The surface that the binder covers on FliE, a flagellar hook-basal body protein from Buchnera aphidicola subsp. Schizaphis graminum, is a long, mostly helical face where hydrophobic side chains are interspersed with serines, asparagines and glutamines. The 77-residue minibinder lays two helices and their connecting loop along it. All structures here are computed, and every verdict on binding comes from a prediction about the interface, with nothing measured.

Target sequence: MFIDNIYDQNIYTNIDFLDTNKQKNKKSNNFINHFQKALGEISNIQNNSKKNIEKFQSNHSDISLNDIMINLQKSSISIELAIQVRNRIISAYKEIMNQQI

Starting binder: MDKKIIKAKLIENEEVRSQILSLQGKAVKIIIDVLDKPSGKFTKKQAEDVKSLIFQALEKIEKHQELQKQIIEKLNS

Predicted starting complex, target first:
């Protein structure tokens, strides 16, 4: 995974179950959960991109119309997920900035 | 239909998606780091970095959509 170090700082090894009782950090928990889901979506996009690159770099046969159409469908799904991740990043940025300003 | 041109554009668009993933992953990492701190506040550099990453990702998303449009147009020509 290209961004594999994001998880190992605190979330996995620091026994996050104990943190669920603090409630006073409501904004932090909600954003962390959204970004954990976003990181999973990023990982899925990266895996799909790697598979597609490997498939297209083969020189043994011409790309078929069916291959092109499948790639376009996967590309549309992948970019829609990326747009959703961007929107969540923008929302988090604005929330943090609004509390500072 | 020129399949070599379409193949090249498909490959280019895969690289664009990889760039979007990298940019957005970096932004997410900064936000998580900020939310893990008691203050919950950006430093000046963190705020500028996230803003820059968001704009760069937007530019790459626009490039991706233009390339995908070009591929569809070549399929229909």
């Amino acid at each position: 995974m290209f961004i594999d170090n994001i998880y190992d700082q605190n979330i996995y090894t620091n026994i996050d179950f104990l943190d669920t009782n603090k409630q006073k950090n409501k904004k932090s928990n909600n954003f962390i959960n959204h970004f954990q889901k976003a990181l999973g979506e990023i990982s899925n996009i990266q895996n799909n991109s790697k598979k597609n690159i490997e498939k297209f770099q083969s020189n043994h046969s011409d790309i078929s119309l069916n291959d092109i159409m499948i790639n376009l469908q996967k590309s549309s799904i992948s970019i829609e997920l990326a747009i959703q991740v961007r929107n969540r990043i923008i929302s988090a940025y604005k929330e943090i900035m609004n509390q500072q300003i | 239909m020129d399949k070599k041109i379409i193949k090249a554009k498909l490959i280019e668009n895969e690289e664009v998606r990889s760039q979007i993933l990298s940019l957005q992953g970096k932004a997410v990492k900064i936000i998580i780091d900020v939310l893990d701190k008691p203050s919950g506040k950006f430093t000046k550099k963190q705020a500028e970095d996230v803003k820059s990453l968001i704009f760069q990702a937007l530019e790459k998303i626009e490039k991706h959509q233009e390339l995908q449009k070009q591929i569809i147009e070549k399929l229909n020509s």

Each step changes the template, meaning the best binder so far, and is judged against it.

The first step is K51E, reversing the charge of a second-helix lysine that rests against target Y93. Predicted binding is essentially unchanged, and the template stays. The glutamate keeps that contact and adds a hydrogen bond to the tyrosine, so either charge seems acceptable.

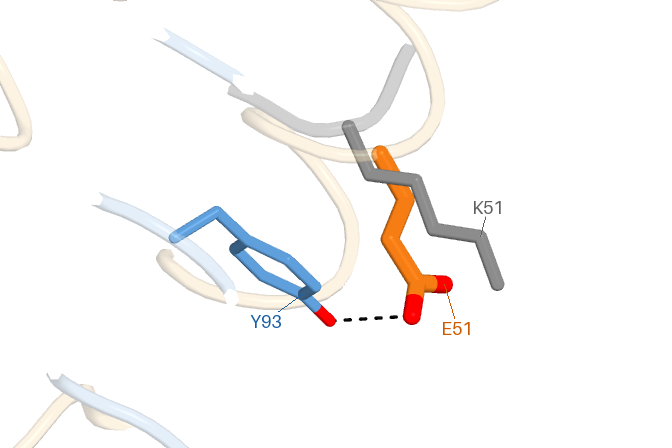
K51E beside target Y93, with the old side chain gray, the new one orange and the target blue. These views use one predicted model apiece and draw its polar contacts as dashes; the discussion ignores those that don't recur across predictions.

Next come L10M, I11L and Q24F in the first helix. Binder L10 touches target F56 and N71, binder I11 touches F56, and binder Q24 meets target V85, R86 and I89 while hydrogen bonding to the A82 backbone. The combination is computed to be neutral and is set aside. Both M10 and L11 leave target F56 for I53, while F24 loses the hydrogen bond and reaches target L39. Gains and losses may be cancelling.

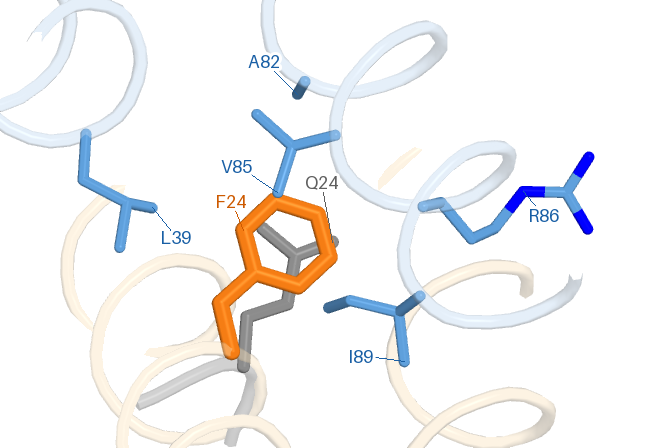
Q24F among target L39, A82, V85, R86 and I89, with the old binder overlaid on the new pose.

F42Q changes a loop phenylalanine that lies against target Y93, I96 and M97, with a backbone hydrogen bond to Q100. The modelled interface deteriorates sharply, and the change is dropped. The binder can no longer be placed reliably, so its new contacts are unknown. A polar amide is probably a poor partner for this hydrophobic patch.

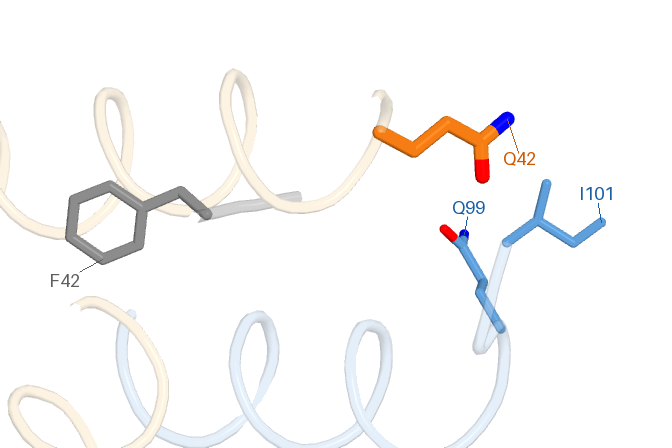
F42Q with target Q99 and I101, the old binder overlaid on the new pose.

Q68S shortens a second-helix glutamine that hydrogen bonds to target S76 and the L72 backbone. The modelled interface holds level, leaving the template as it is. The serine finds no lasting partner, which suggests that those bonds contribute little.

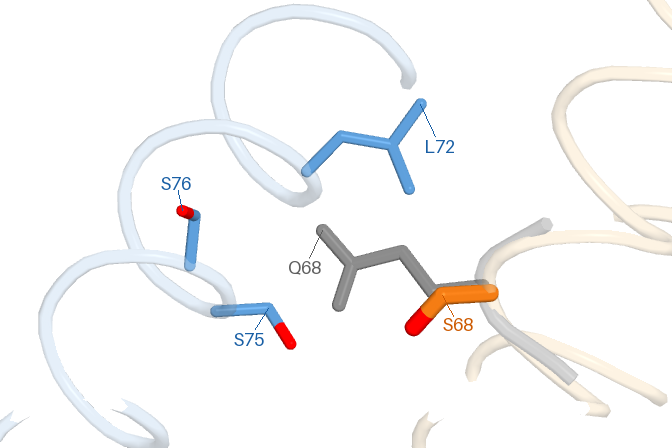
Q68S opposite target L72, S75 and S76.

The following step combines V28F, I54V and Q68L. Binder V28 sits against target F35, L39 and I89, binder I54 against target I89, I90 and Y93, and binder Q68 against target L72 and S76. The set is computed to be strongly unfavorable and is discarded. F28 trades target I89 for Q36, V54 retains only target I90, and L68 touches target L72 without hydrogen bonds. Poorer cover of I89 is a plausible cause, though no single change can be blamed.

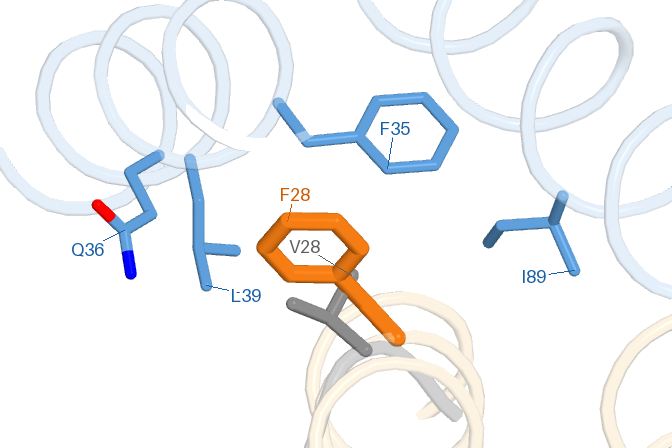
V28F with target F35, Q36, L39 and I89.

I54W alone puts a large ring where the isoleucine meets target I89, I90 and Y93. It is predicted to diminish binding greatly, so isoleucine stays. The tryptophan keeps target I90 and Y93 and gains a backbone hydrogen bond to R86, but loses I89. The site appears to need a particular shape that bulk cannot supply.

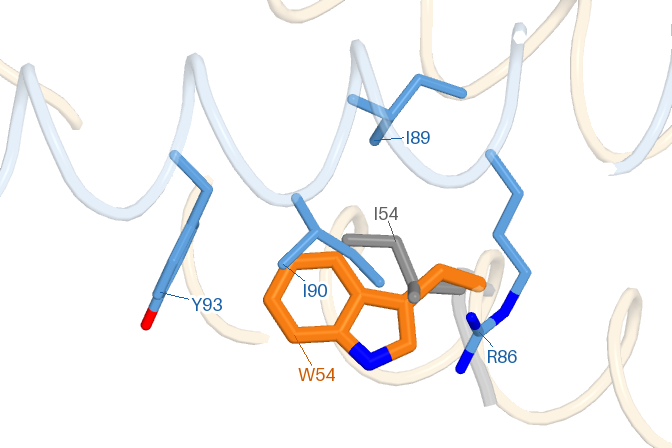
I54W against target R86, I89, I90 and Y93.

I54W is then joined by K41Q, at a loop residue touching target Q100, and I61N, at a second-helix residue touching target I79, I83 and R86. The modelled interface deteriorates severely, and none is kept. The binder shifts, W54 now meets target Y7 and R86, and Q41 and N61 make only glancing contact. Since tryptophan alone carries a large penalty, the other changes cannot be judged.

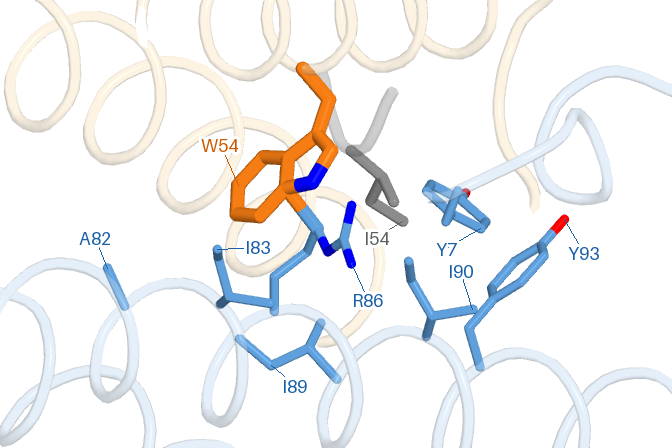
I54W amid target Y7, R86, I89, I90 and Y93.

L21Y enlarges a first-helix leucine lying against target I42 and Q46. The change is computed to be slightly favorable and enters the template. The tyrosine extends to target I45 and A82 and hydrogen bonds to S78 and the backbones of S78 and A82. Bridging these two stretches of target helix may explain the small gain.

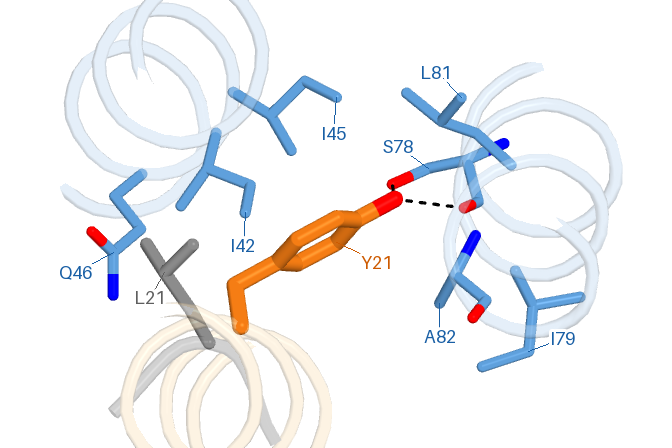
L21Y among target I42, I45, Q46, S78 and A82.

L10M now comes by itself, replacing the leucine beside target F56 and N71. Predicted binding hardly moves, and leucine remains. The methionine holds both contacts and adds target I63 and I68, so touching more residues need not improve a design.

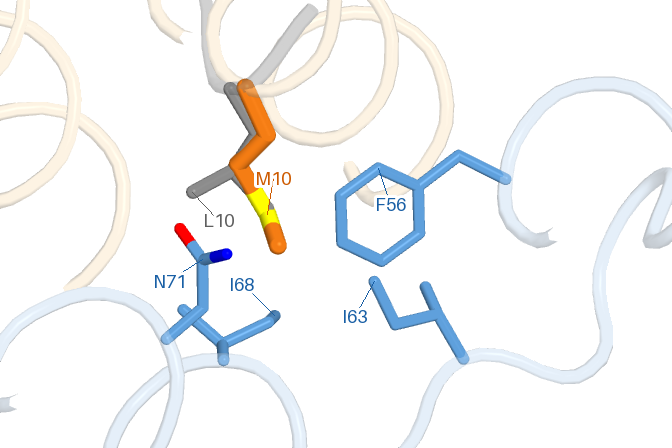
L10M with target F56, I63, I68 and N71.

D36K reverses a charge late in the first helix, where the aspartate only grazes target K24 and I32. The modelled interface improves slightly, and the lysine is carried forward. It settles against target I32, probably through its longer hydrocarbon stem, which suits an isoleucine better than a short carboxylate does.

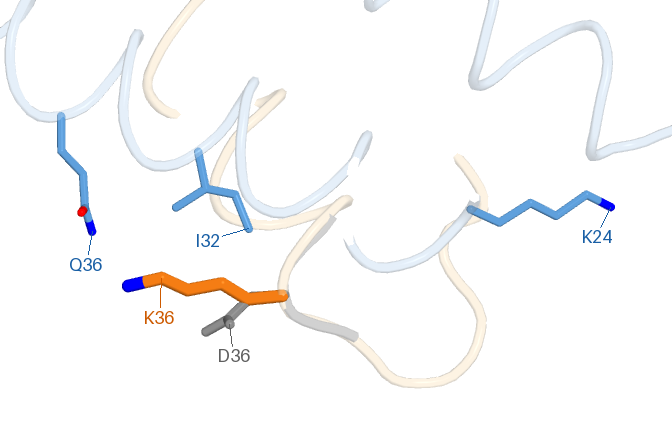
D36K near target K24, I32 and Q36.

Y21L, Q24F and L75V arrive together. Binder Y21 spans target I42, I45, Q46, S78 and A82, binder Q24 meets target A82, V85, R86 and I89, and binder L75 touches target I68. The set is predicted to boost binding and becomes the template. L21 keeps the tyrosine's packing without its hydrogen bonds, F24 lies over target A82, R86 and I89, and V75 still meets target I68. An aromatic ring on that largely nonpolar surface could be the reason, but this step cannot apportion credit.

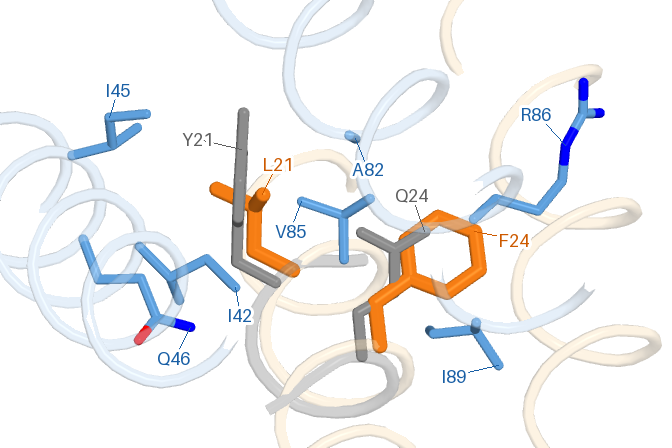
Y21L and Q24F with target I42, I45, Q46, A82, R86 and I89.

E14D shortens a first-helix glutamate that hydrogen bonds to target S49, N52 and N71 and touches I53. The change is computed to be highly unfavorable and is rejected. The aspartate bonds to target Q46 and S49 but misses N52 and N71, and binder L10 and I11 come away from target F56. With the charge preserved, lost reach is the likely cause.

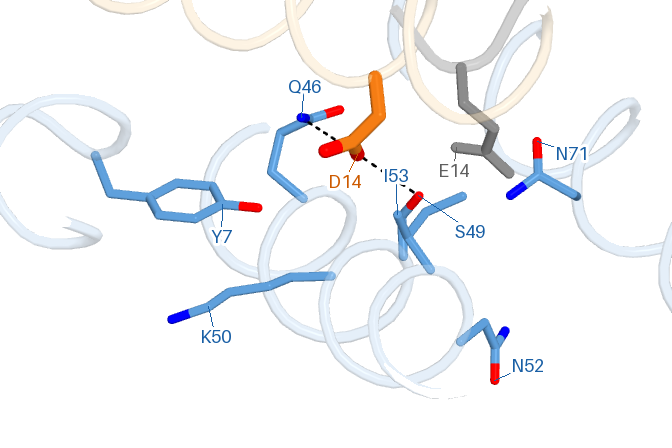
E14D among target Q46, S49, N52, I53 and N71.

F24Q restores glutamine where the binder's ring covers target A82, R86 and I89. The modelled interface deteriorates, so phenylalanine stays. The glutamine recovers its hydrogen bond to the target A82 backbone and touches V85, R86 and I89, yet aromatic packing appears to be worth more. This isolates a benefit of F24 in the present template, one not apparent alongside L10M and I11L.

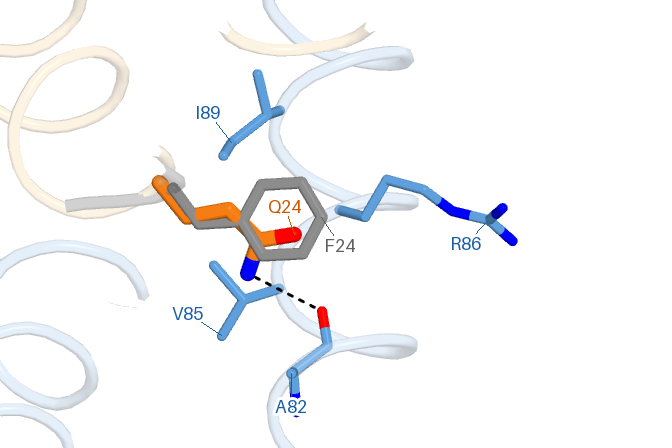
F24Q against target A82, V85, R86 and I89.

K3Y, E15W and I31Y place aromatics along the first helix. Binder K3 touches target I63 and bonds to its backbone, binder E15 brushes target I53, and binder I31 fits among target F35, I89 and A92. Together they are predicted to diminish binding and are not adopted. Y3 loses the hydrogen bond, W15 remains marginal, and Y31 exchanges target I89 for I96. Either loss might matter, but their effects are not separated.

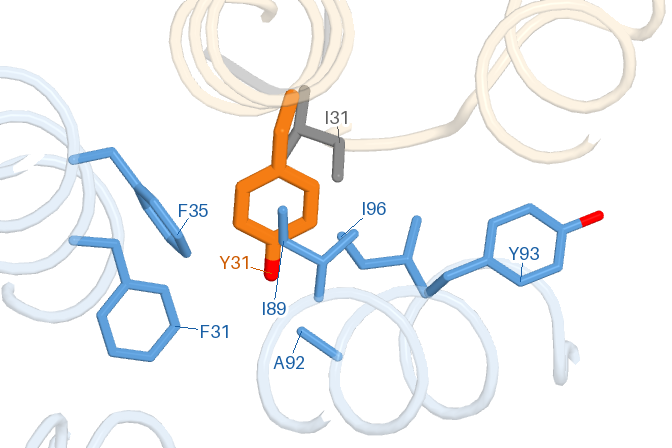
I31Y with target F35, I89, A92 and I96.

F42M puts methionine at the loop position that contacts target Y93, I96, M97 and Q100. The change is computed to be neutral, and the template keeps phenylalanine. Methionine preserves all of those contacts. Set beside F42Q, this suggests that the patch needs a sizeable hydrophobic group, which need not be aromatic.

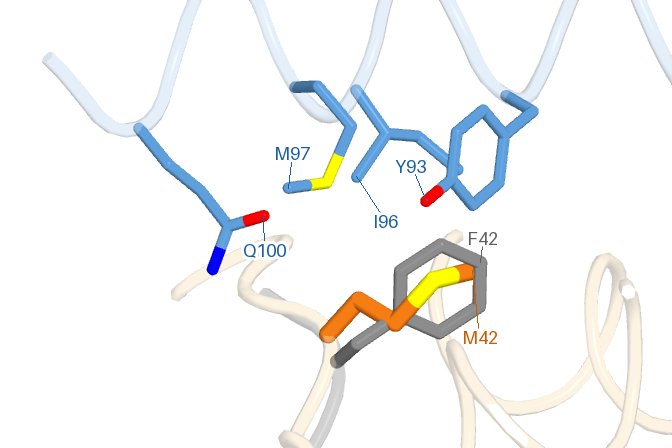
F42M beside target Y93, I96, M97 and Q100.

E14N, S18T and S22E alter successive turns of the first helix. Binder E14 bonds to target S49, N52 and N71, while binder S18 bonds to target Q46 and binder S22 skims it. The combination is computed to be unfavorable and is left out. N14 gives up its old partners for target Q46, T18 meets target F2 and I3, and E22 meets target I6. Loss of the glutamate's network would agree with E14D, although the accompanying changes may contribute.

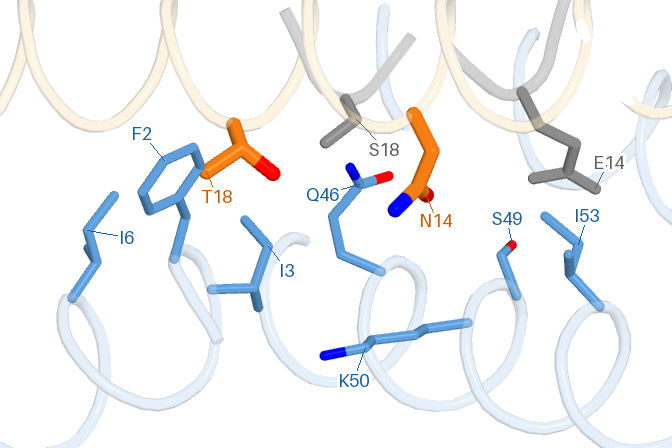
E14N and S18T with target F2, I3, I6, Q46, S49 and I53.

The best design of the series carries Q24F, D36K and L75V, with leucine back at position 21. Its interface is predicted with confidence and ranks far above that of the starting binder.

Final binder: MDKKIIKAKLIENEEVRSQILSLFGKAVKIIIDVLKKPSGKFTKKQAEDVKSLIFQALEKIEKHQELQKQIIEKVNS

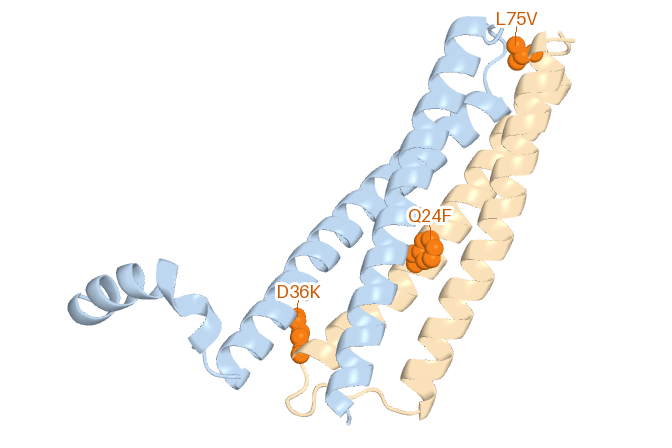
The whole final complex, with the target pale blue, the binder pale orange and side chains that differ from the start as orange spheres.

Against FliE, the predictions favor well-fitted hydrophobic cover along the target helix from A82 to M97. That means phenylalanine over glutamine at binder position 24, isoleucine at 54, and phenylalanine or methionine at 42. They argue against glutamine at 42 and tryptophan at 54. Compact, branched residues are the safer choice at 28 and 31, although aromatics there appear only in combinations.

At the polar patch formed by target S49, N52 and N71, the predictions favor the full reach of glutamate at binder position 14, so shorter side chains are best avoided. Lysine at binder position 36 offers a small modelled gain, and 21 accepts leucine or tyrosine. Binder positions 10, 51 and 68 tolerate the single changes tried, while valine at 75 is untested alone. Extra contacts or hydrogen bonds do not reliably raise predicted binding, which appears to depend more on suitable length, shape and polarity at binder positions 14, 24, 42 and 54.